A minibinder against a YecA family protein

The target was a YecA family protein from Aeromonadales, possibly a single domain of it, and the starting design was a minibinder of 63 residues.

Target sequence: MNDNARLNFDAFTTLLEQHNMVVTAAEVHGVICGLICGGMARDDARWQQHFNELLNDGFGLPAELKKAVNLLFNRVYEDLIEQSRFELLLPADEEPLDDRLDAMMEWAGAFLAGFGVVQQELNKASPELQEMIQDISSITQVSGEFEQEDEESEAAFVVLYEHLKLGATLAFEEFGKGRPTPARPTLH

Starting design: MRFLRPIQGLIDDVRERLKKRGADDLEEFLELVDEIEESDEITFSRIRKIVRFYREVNEDDDQ

Structure prediction before any mutation:
Amino acid sequence: MNDNARLNFDAFTTLLEQHNMVVTAAEVHGVICGLICGGMARDDARWQQHFNELLNDGFGLPAELKKAVNLLFNRVYEDLIEQSRFELLLPADEEPLDDRLDAMMEWAGAFLAGFGVVQQELNKASPELQEMIQDISSITQVSGEFEQEDEESEAAFVVLYEHLKLGATLAFEEFGKGRPTPARPTLH
Amino acid sequence: MRFLRPIQGLIDDVRERLKKRGADDLEEFLELVDEIEESDEITFSRIRKIVRFYREVNEDDDQ
Repeated sequence: MNDNARLNFDAFTTLLEQHNMVVTAAEVHGVICGLICGGMARDDARWQQHFNELLNDGFGLPAELKKAVNLLFNRVYEDLIEQSRFELLLPADEEPLDDRLDAMMEWAGAFLAGFGVVQQELNKASPELQEMIQDISSITQVSGEFEQEDEESEAAFVVLYEHLKLGATLAFEEFGKGRPTPARPTLH
Repeated sequence: MRFLRPIQGLIDDVRERLKKRGADDLEEFLELVDEIEESDEITFSRIRKIVRFYREVNEDDDQ
């Protein structure tokens, strides 16, 4: 039994399709990451309303999907705390590069959407994070057209992937661990 | 910054290394950069080409 069960893009995609959802697994993961990195407290259930507004026209999810989405939220939060485990939810490395690139662009757009819903004072963020958010926005605009899958294409994908991953972890460190910084216990 | 910061860093590094060695492909690289700057667009194909130049200059300098 895999107790460190890794998130599986195909399994989540199948679950979404079974419930006639029009959003992708990358978009689901991206929104969740954006909400958390924008400052959603782990125990604040209002993230569910934001999720539903962004991805399901404001409607609640079927029970099975809601359970899976709740588990994903908690897993992402844990992975961001232990950053070495944090990865974007994308198709597997052996899948065609154009599918992986499309999913990565979807993830980036979804991340910005979730981030923007929660974090409304970006002008007060560090200059580094403000530039990172601009970089992520630029990544959503990258054209996916390319001629072939080769070692250079894979290296280019990694450059973009690692920048998105860095952006999420930077945002999480600045906003996502609770506002403003974890409160120091003053009682005791 | 006009480009993604990690891509701009690669461009700057490649430009400096090609200039230092007087490489014939400097003009080709500068044309690529000009195309990117004029279009105001970033395409994956262009990012791939920048990465190719970066890898080539690193291989040459390891000699």

Every structure and outcome described here was computed, and none was measured.

In the starting model, the binder's N-terminal loop and first helix lay against an acidic target helix. Binder L4 rested on target D135, S138 and I139, binder R5 formed salt bridges with target E128, E131 and D135, and binder P6 touched target H163. Further along, binder I42 and F44 made backbone hydrogen bonds with S143 in a target loop. From the binder's third helix, F44 reached a largely hydrophobic pocket that included target L101, F146 and L160, while R48, R52 and R55 faced the acidic stretch from target D150 to E152.

Each trial edited the binder of the incumbent, the best design up to that point.

Trial 1. F3→I was predicted to be advantageous, and the variant became the incumbent. Neither the aromatic ring nor the smaller, branched side chain made steady contact with the target from this N-terminal loop position. Next door, however, binder R2 gained a salt bridge with target D135 and a hydrogen bond to the backbone of target E131. The benefit may therefore have been indirect, through a change in how the loop lay.

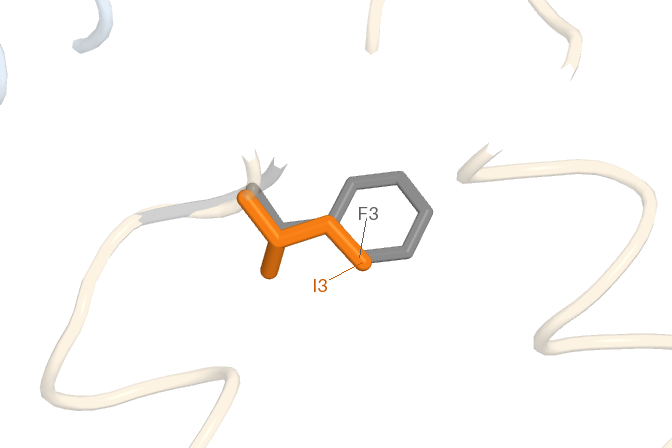
Position 3 in F3→I, with no target residue near enough to draw; close-ups show the old side chain in gray, the new one in orange and target residues in blue. Throughout, dashed lines are the polar contacts of just the one model drawn; the discussion ignores those that don't recur across predictions.

Trial 2. R5→Y gave a poorer predicted binder. In the first helix, the arginine had lain against target E131 and D135 and formed salt bridges with both. Tyrosine made only a backbone hydrogen bond to D135, and binder R2 lost its bond to the E131 backbone. A neutral ring was probably a weak substitute for a positive charge among these carboxylates.

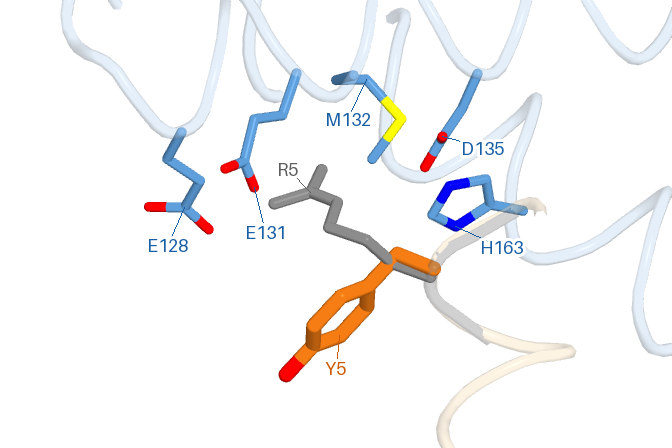
R5→Y beside target E128, E131, M132, D135 and H163.

Trial 3. P6→Y + T43→S + F44→L was predicted to be severely damaging. No reliable bound arrangement emerged, so the new contacts could not be read. In the incumbent, binder P6 had touched target V159 and H163, binder T43 had rested on target S143, and binder F44 had occupied the hydrophobic pocket. A bulky ring at position 6 or a smaller side chain in the pocket could each have been costly, but the trial did not separate the edits.

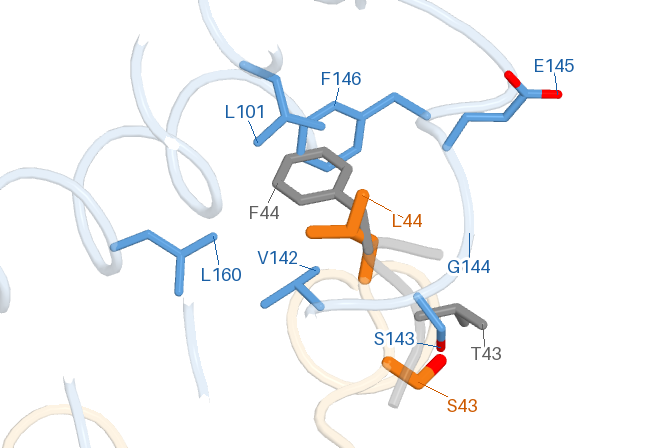
F44→L and T43→S with target L101, V142 to F146, and L160.

Trial 4. P6→S alone was computed to be highly unfavorable, leaving the binder without a dependable placement. Proline had offered a compact nonpolar surface to target V159 and H163, and its ring restricts the backbone in a way that suits the start of a helix. Serine is polar and more flexible, so it may have given up both benefits.

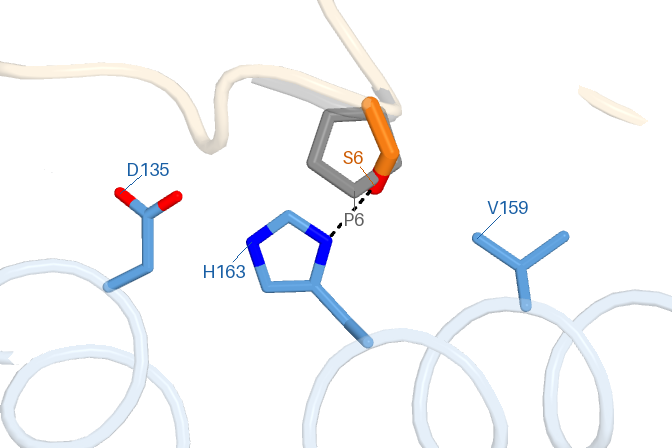
P6→S near target D135, V159 and H163.

Trial 5. R48→F produced a much poorer predicted binder, whose position on the target was uncertain. From the third helix, arginine had lain along target Q148, E152 and S153, with a salt bridge to D150 and a hydrogen bond to S153. Phenylalanine could supply neither polar interaction, and its broad, rigid ring may also have fitted badly. Charge and shape could not be told apart here.

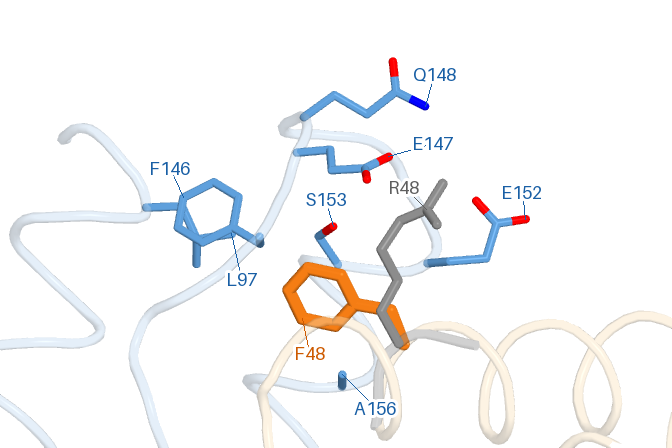
R48→F among target L97, F146, E147, Q148, E152, S153 and A156.

Trial 6. F44→V + I47→M + R48→M was predicted to do heavy damage. The modelled complex was too uncertain to show new contacts. Together, these third-helix edits shrank the pocket residue, replaced the isoleucine that had touched target V142 and L160, and removed the charge that had paired with target D150. Poorer hydrophobic packing was a plausible cause, though no edit could be singled out.

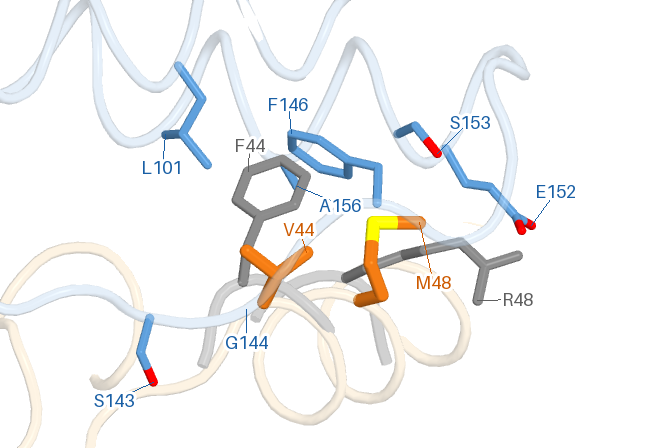
F44→V and R48→M with target L101, S143, G144, F146, E152, S153 and A156.

Trial 7. F44→N was computed to be strongly unfavorable. Asparagine kept the backbone bond with target S143, still touched target L101 and F146, and added a hydrogen bond to the backbone of target G144. It lost the ring's contacts with target L97, S153, A156, F157 and L160. Elsewhere, binder E41 and I47 gained contacts while R2 lost hydrogen bonds. This single edit suggested that filling the pocket with a large nonpolar group was worth more than added hydrogen bonding.

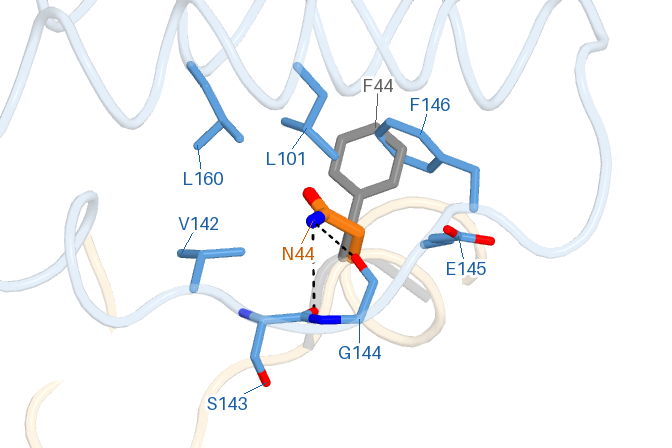
F44→N with target L101, V142 to F146, and L160.

Trial 8. With R2→M, the design became a poorer predicted binder. From the N-terminal loop, arginine had hydrogen-bonded to target Q134 and the E131 backbone and formed a salt bridge with target D135. Methionine merely leaned on Q134. It has a similar reach but no donor group, which probably left it ill suited to this polar patch.

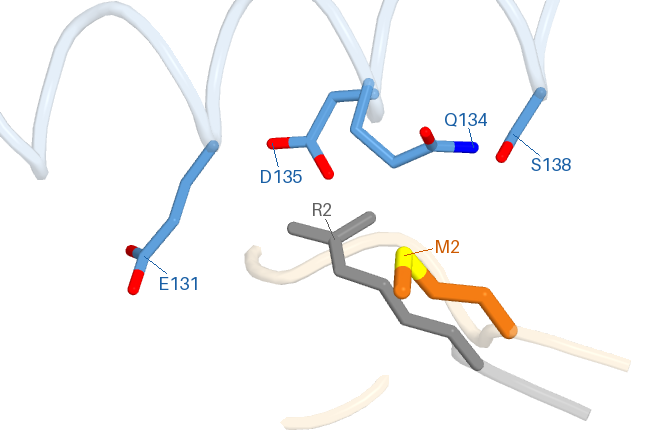
R2→M facing target E131, Q134, D135 and S138.

Trial 9. I42→L was predicted to be advantageous and joined F3→I in the new incumbent. In the loop before the third helix, leucine preserved the backbone bond with target S143 but did not keep isoleucine's contact with target V142. Binder E41 now rested on S143 and hydrogen-bonded to it, while binder L4 lost touch with target S138. Moving the side-chain branch away from the backbone may have helped the two loops settle together, although the contacts gave no firm explanation.

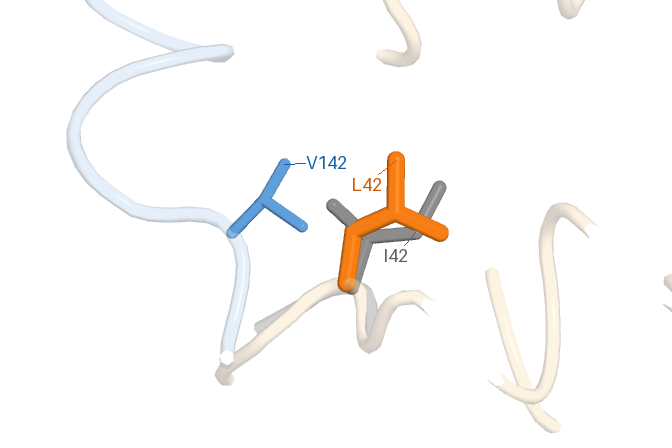
I42→L next to target V142.

Trial 10. E41→K + S45→R + R55→Q made a far poorer predicted binder. Lysine at loop position 41 lost the glutamate's hold on target S143. In the third helix, arginine at 45 only grazed target E147, much as serine had. Glutamine at 55 brushed target E151, E152 and A155, where arginine had formed salt bridges with both glutamates. The added positive charges thus found no steady partners while existing polar interactions disappeared, though each edit's share of the loss was unknown.

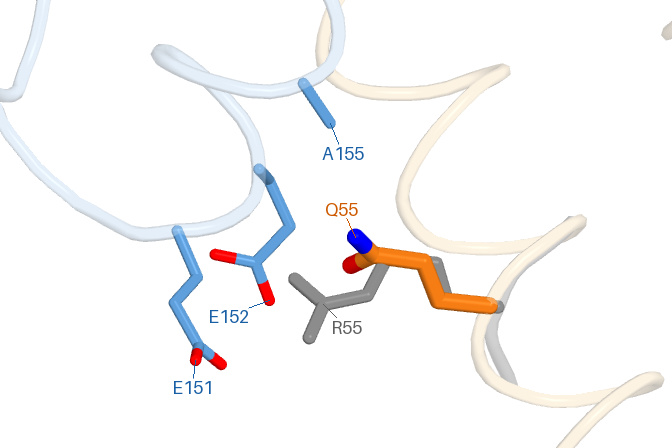
R55→Q opposite target E151, E152 and A155.

Trial 11. R2→H + L4→P + S45→E was computed to be favorable, and all three edits passed into the incumbent. Histidine gave up arginine's salt bridges with target E131 and D135, but it lay on Q134, hydrogen-bonded to D135 and made a backbone hydrogen bond to S138. Beside the methionine result, this suggested that position 2 needed hydrogen bonding more than a full charge. Proline touched target S138 and I139, where leucine had touched D135 and I139, and may have stiffened the loop. Glutamate at 45 lay against target E147 and bonded to its backbone, despite their like charges. Binder I7, L42 and F44 also gained contacts with target L160, V142 and M105, respectively, though F44 left S153 and A156. The gain could be credited only to the combination.

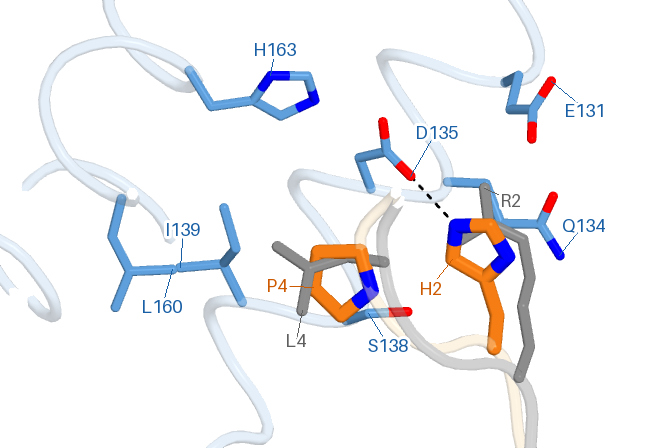
R2→H and L4→P with target E131, Q134, D135, S138, I139, L160 and H163.

Trial 12. R46→D was predicted to be tolerated, with no real gain, and the incumbent stood. Neither side chain at this third-helix position engaged the target steadily, although neighboring binder I47 picked up a contact with target L160. That lack of engagement probably explained why a charge reversal mattered so little.

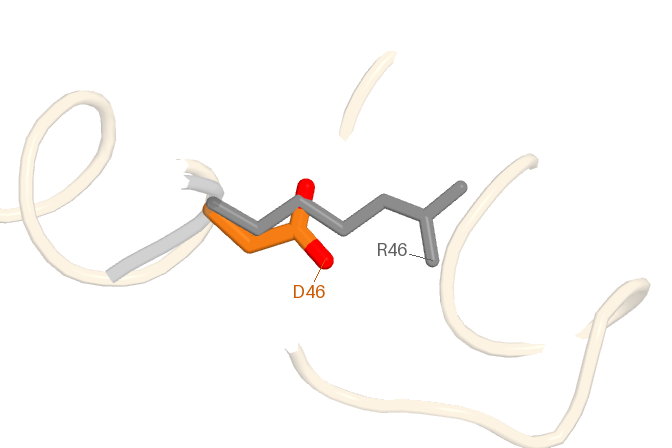
R46→D, with no target residue near enough to draw.

Trial 13. G9→L + E16→A + R48→I left predicted binding about the same and was not carried forward. Positions 9 and 16, in the first helix, had no steady target contact before or after. Isoleucine at 48 kept the packing against target F146, E152 and S153 but lost Q148 and the salt bridge with D150. Binder R5 also lost its salt bridge with target D135, while P4 and F44 gained packing. The charge at 48 was evidently dispensable in this setting, so phenylalanine's earlier cost may have come from its shape. The accompanying edits and the changed incumbent made that inference tentative.

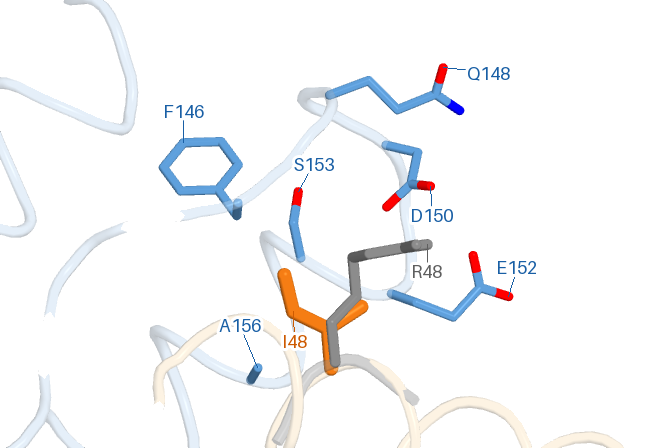
R48→I among target F146, Q148, D150, E152, S153 and A156.

Trial 14. P6→E was computed to be unfavorable. Glutamate still touched target H163 but lost V159. Nearby contacts shifted too: binder H2 and P4 gained packing on target D135, but P4 left target I139 and R5 lost its salt bridge with D135. As with serine, the result suggested that proline both covered a nonpolar spot and helped position its neighbors.

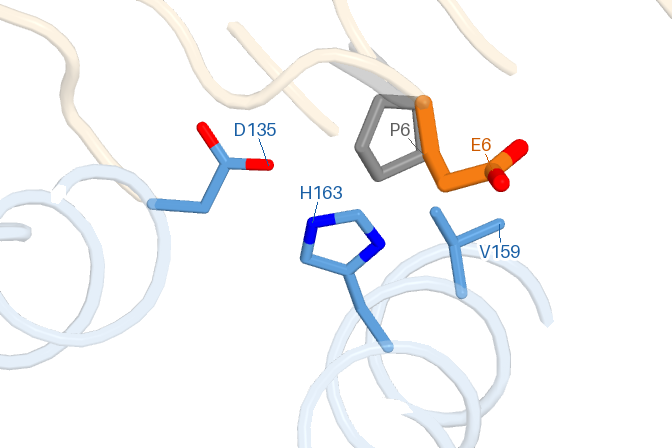
P6→E near target D135, V159 and H163.

Trial 15. L42→A was predicted to be very damaging, and no trustworthy binding geometry was found. In the incumbent, leucine had touched target V142 while its backbone bonded with target S143. Alanine can make the same backbone bond, so the loss pointed to side-chain bulk, which may have been needed to meet V142 or to support the binder's own loop.

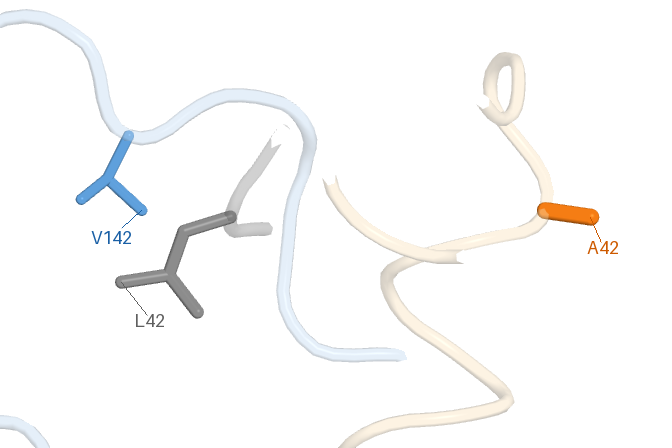
L42→A beside target V142, with the variant laid onto the earlier design's pose.

Trial 16. E31→A was computed to be neutral, and the incumbent was retained. This position in the second helix made no steady target contact as either glutamate or alanine. Alanine also suits helices well, so there was little reason for the interface to change.

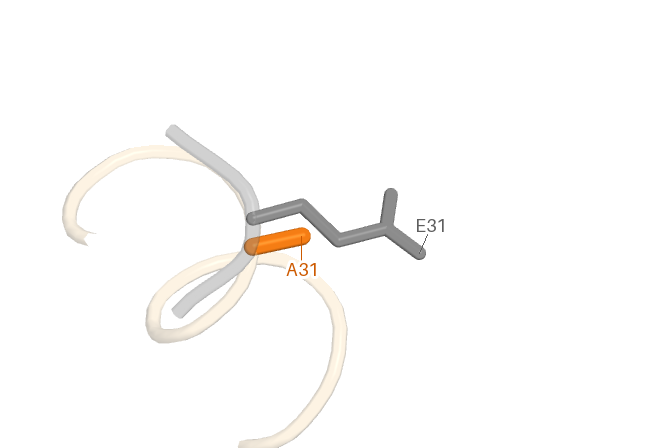
E31→A, with no target residue near enough to draw.

The best design overall came from trial 11 and carried R2→H + F3→I + L4→P + I42→L + S45→E. It was a far better predicted binder than the starting design, and its interface was modelled with confidence.

Final design: MHIPRPIQGLIDDVRERLKKRGADDLEEFLELVDEIEESDELTFERIRKIVRFYREVNEDDDQ

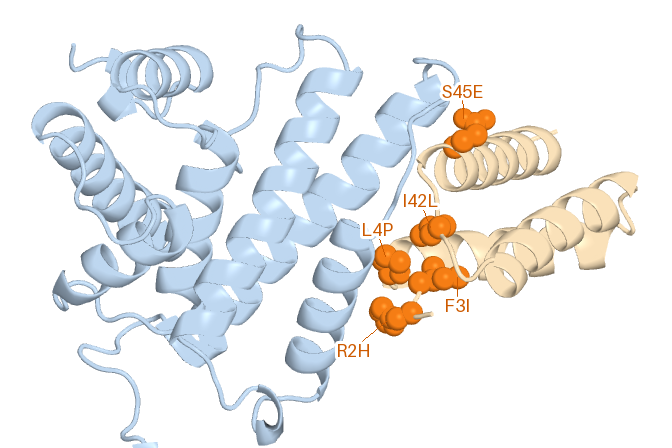
The whole final complex, with the target in pale blue, the binder in pale orange and the side chains that differ from the start as orange spheres.

Against this target, the predictions favored a hydrophobic anchor flanked by polar contacts. They favored phenylalanine at binder position 44, in the pocket around target L101, M105, F146 and L160, and a bulky aliphatic residue, preferably leucine, at 42, with both backbones bonded to target S143. Near the N-terminus, they favored a hydrogen-bonding side chain at 2 for target Q134 and D135, arginine at 5 for the neighboring carboxylates, and proline at 6 against target V159 and H163. Isoleucine at 3 helped without steady contact, while binder P4 and E45 were supported only as part of a combination.

Along the third helix, the favored design kept arginine at 48 and 55 facing target D150 to E152, although isoleucine appeared acceptable at 48 and position 55 was never changed alone. The predictions argued against a small polar residue at 44, alanine at 42, methionine at 2, serine or glutamate at 6, and the aromatic rings tried at 5 and 48. Binder positions 9, 16, 31 and 46, which lacked steady target contact, appeared to leave room for change.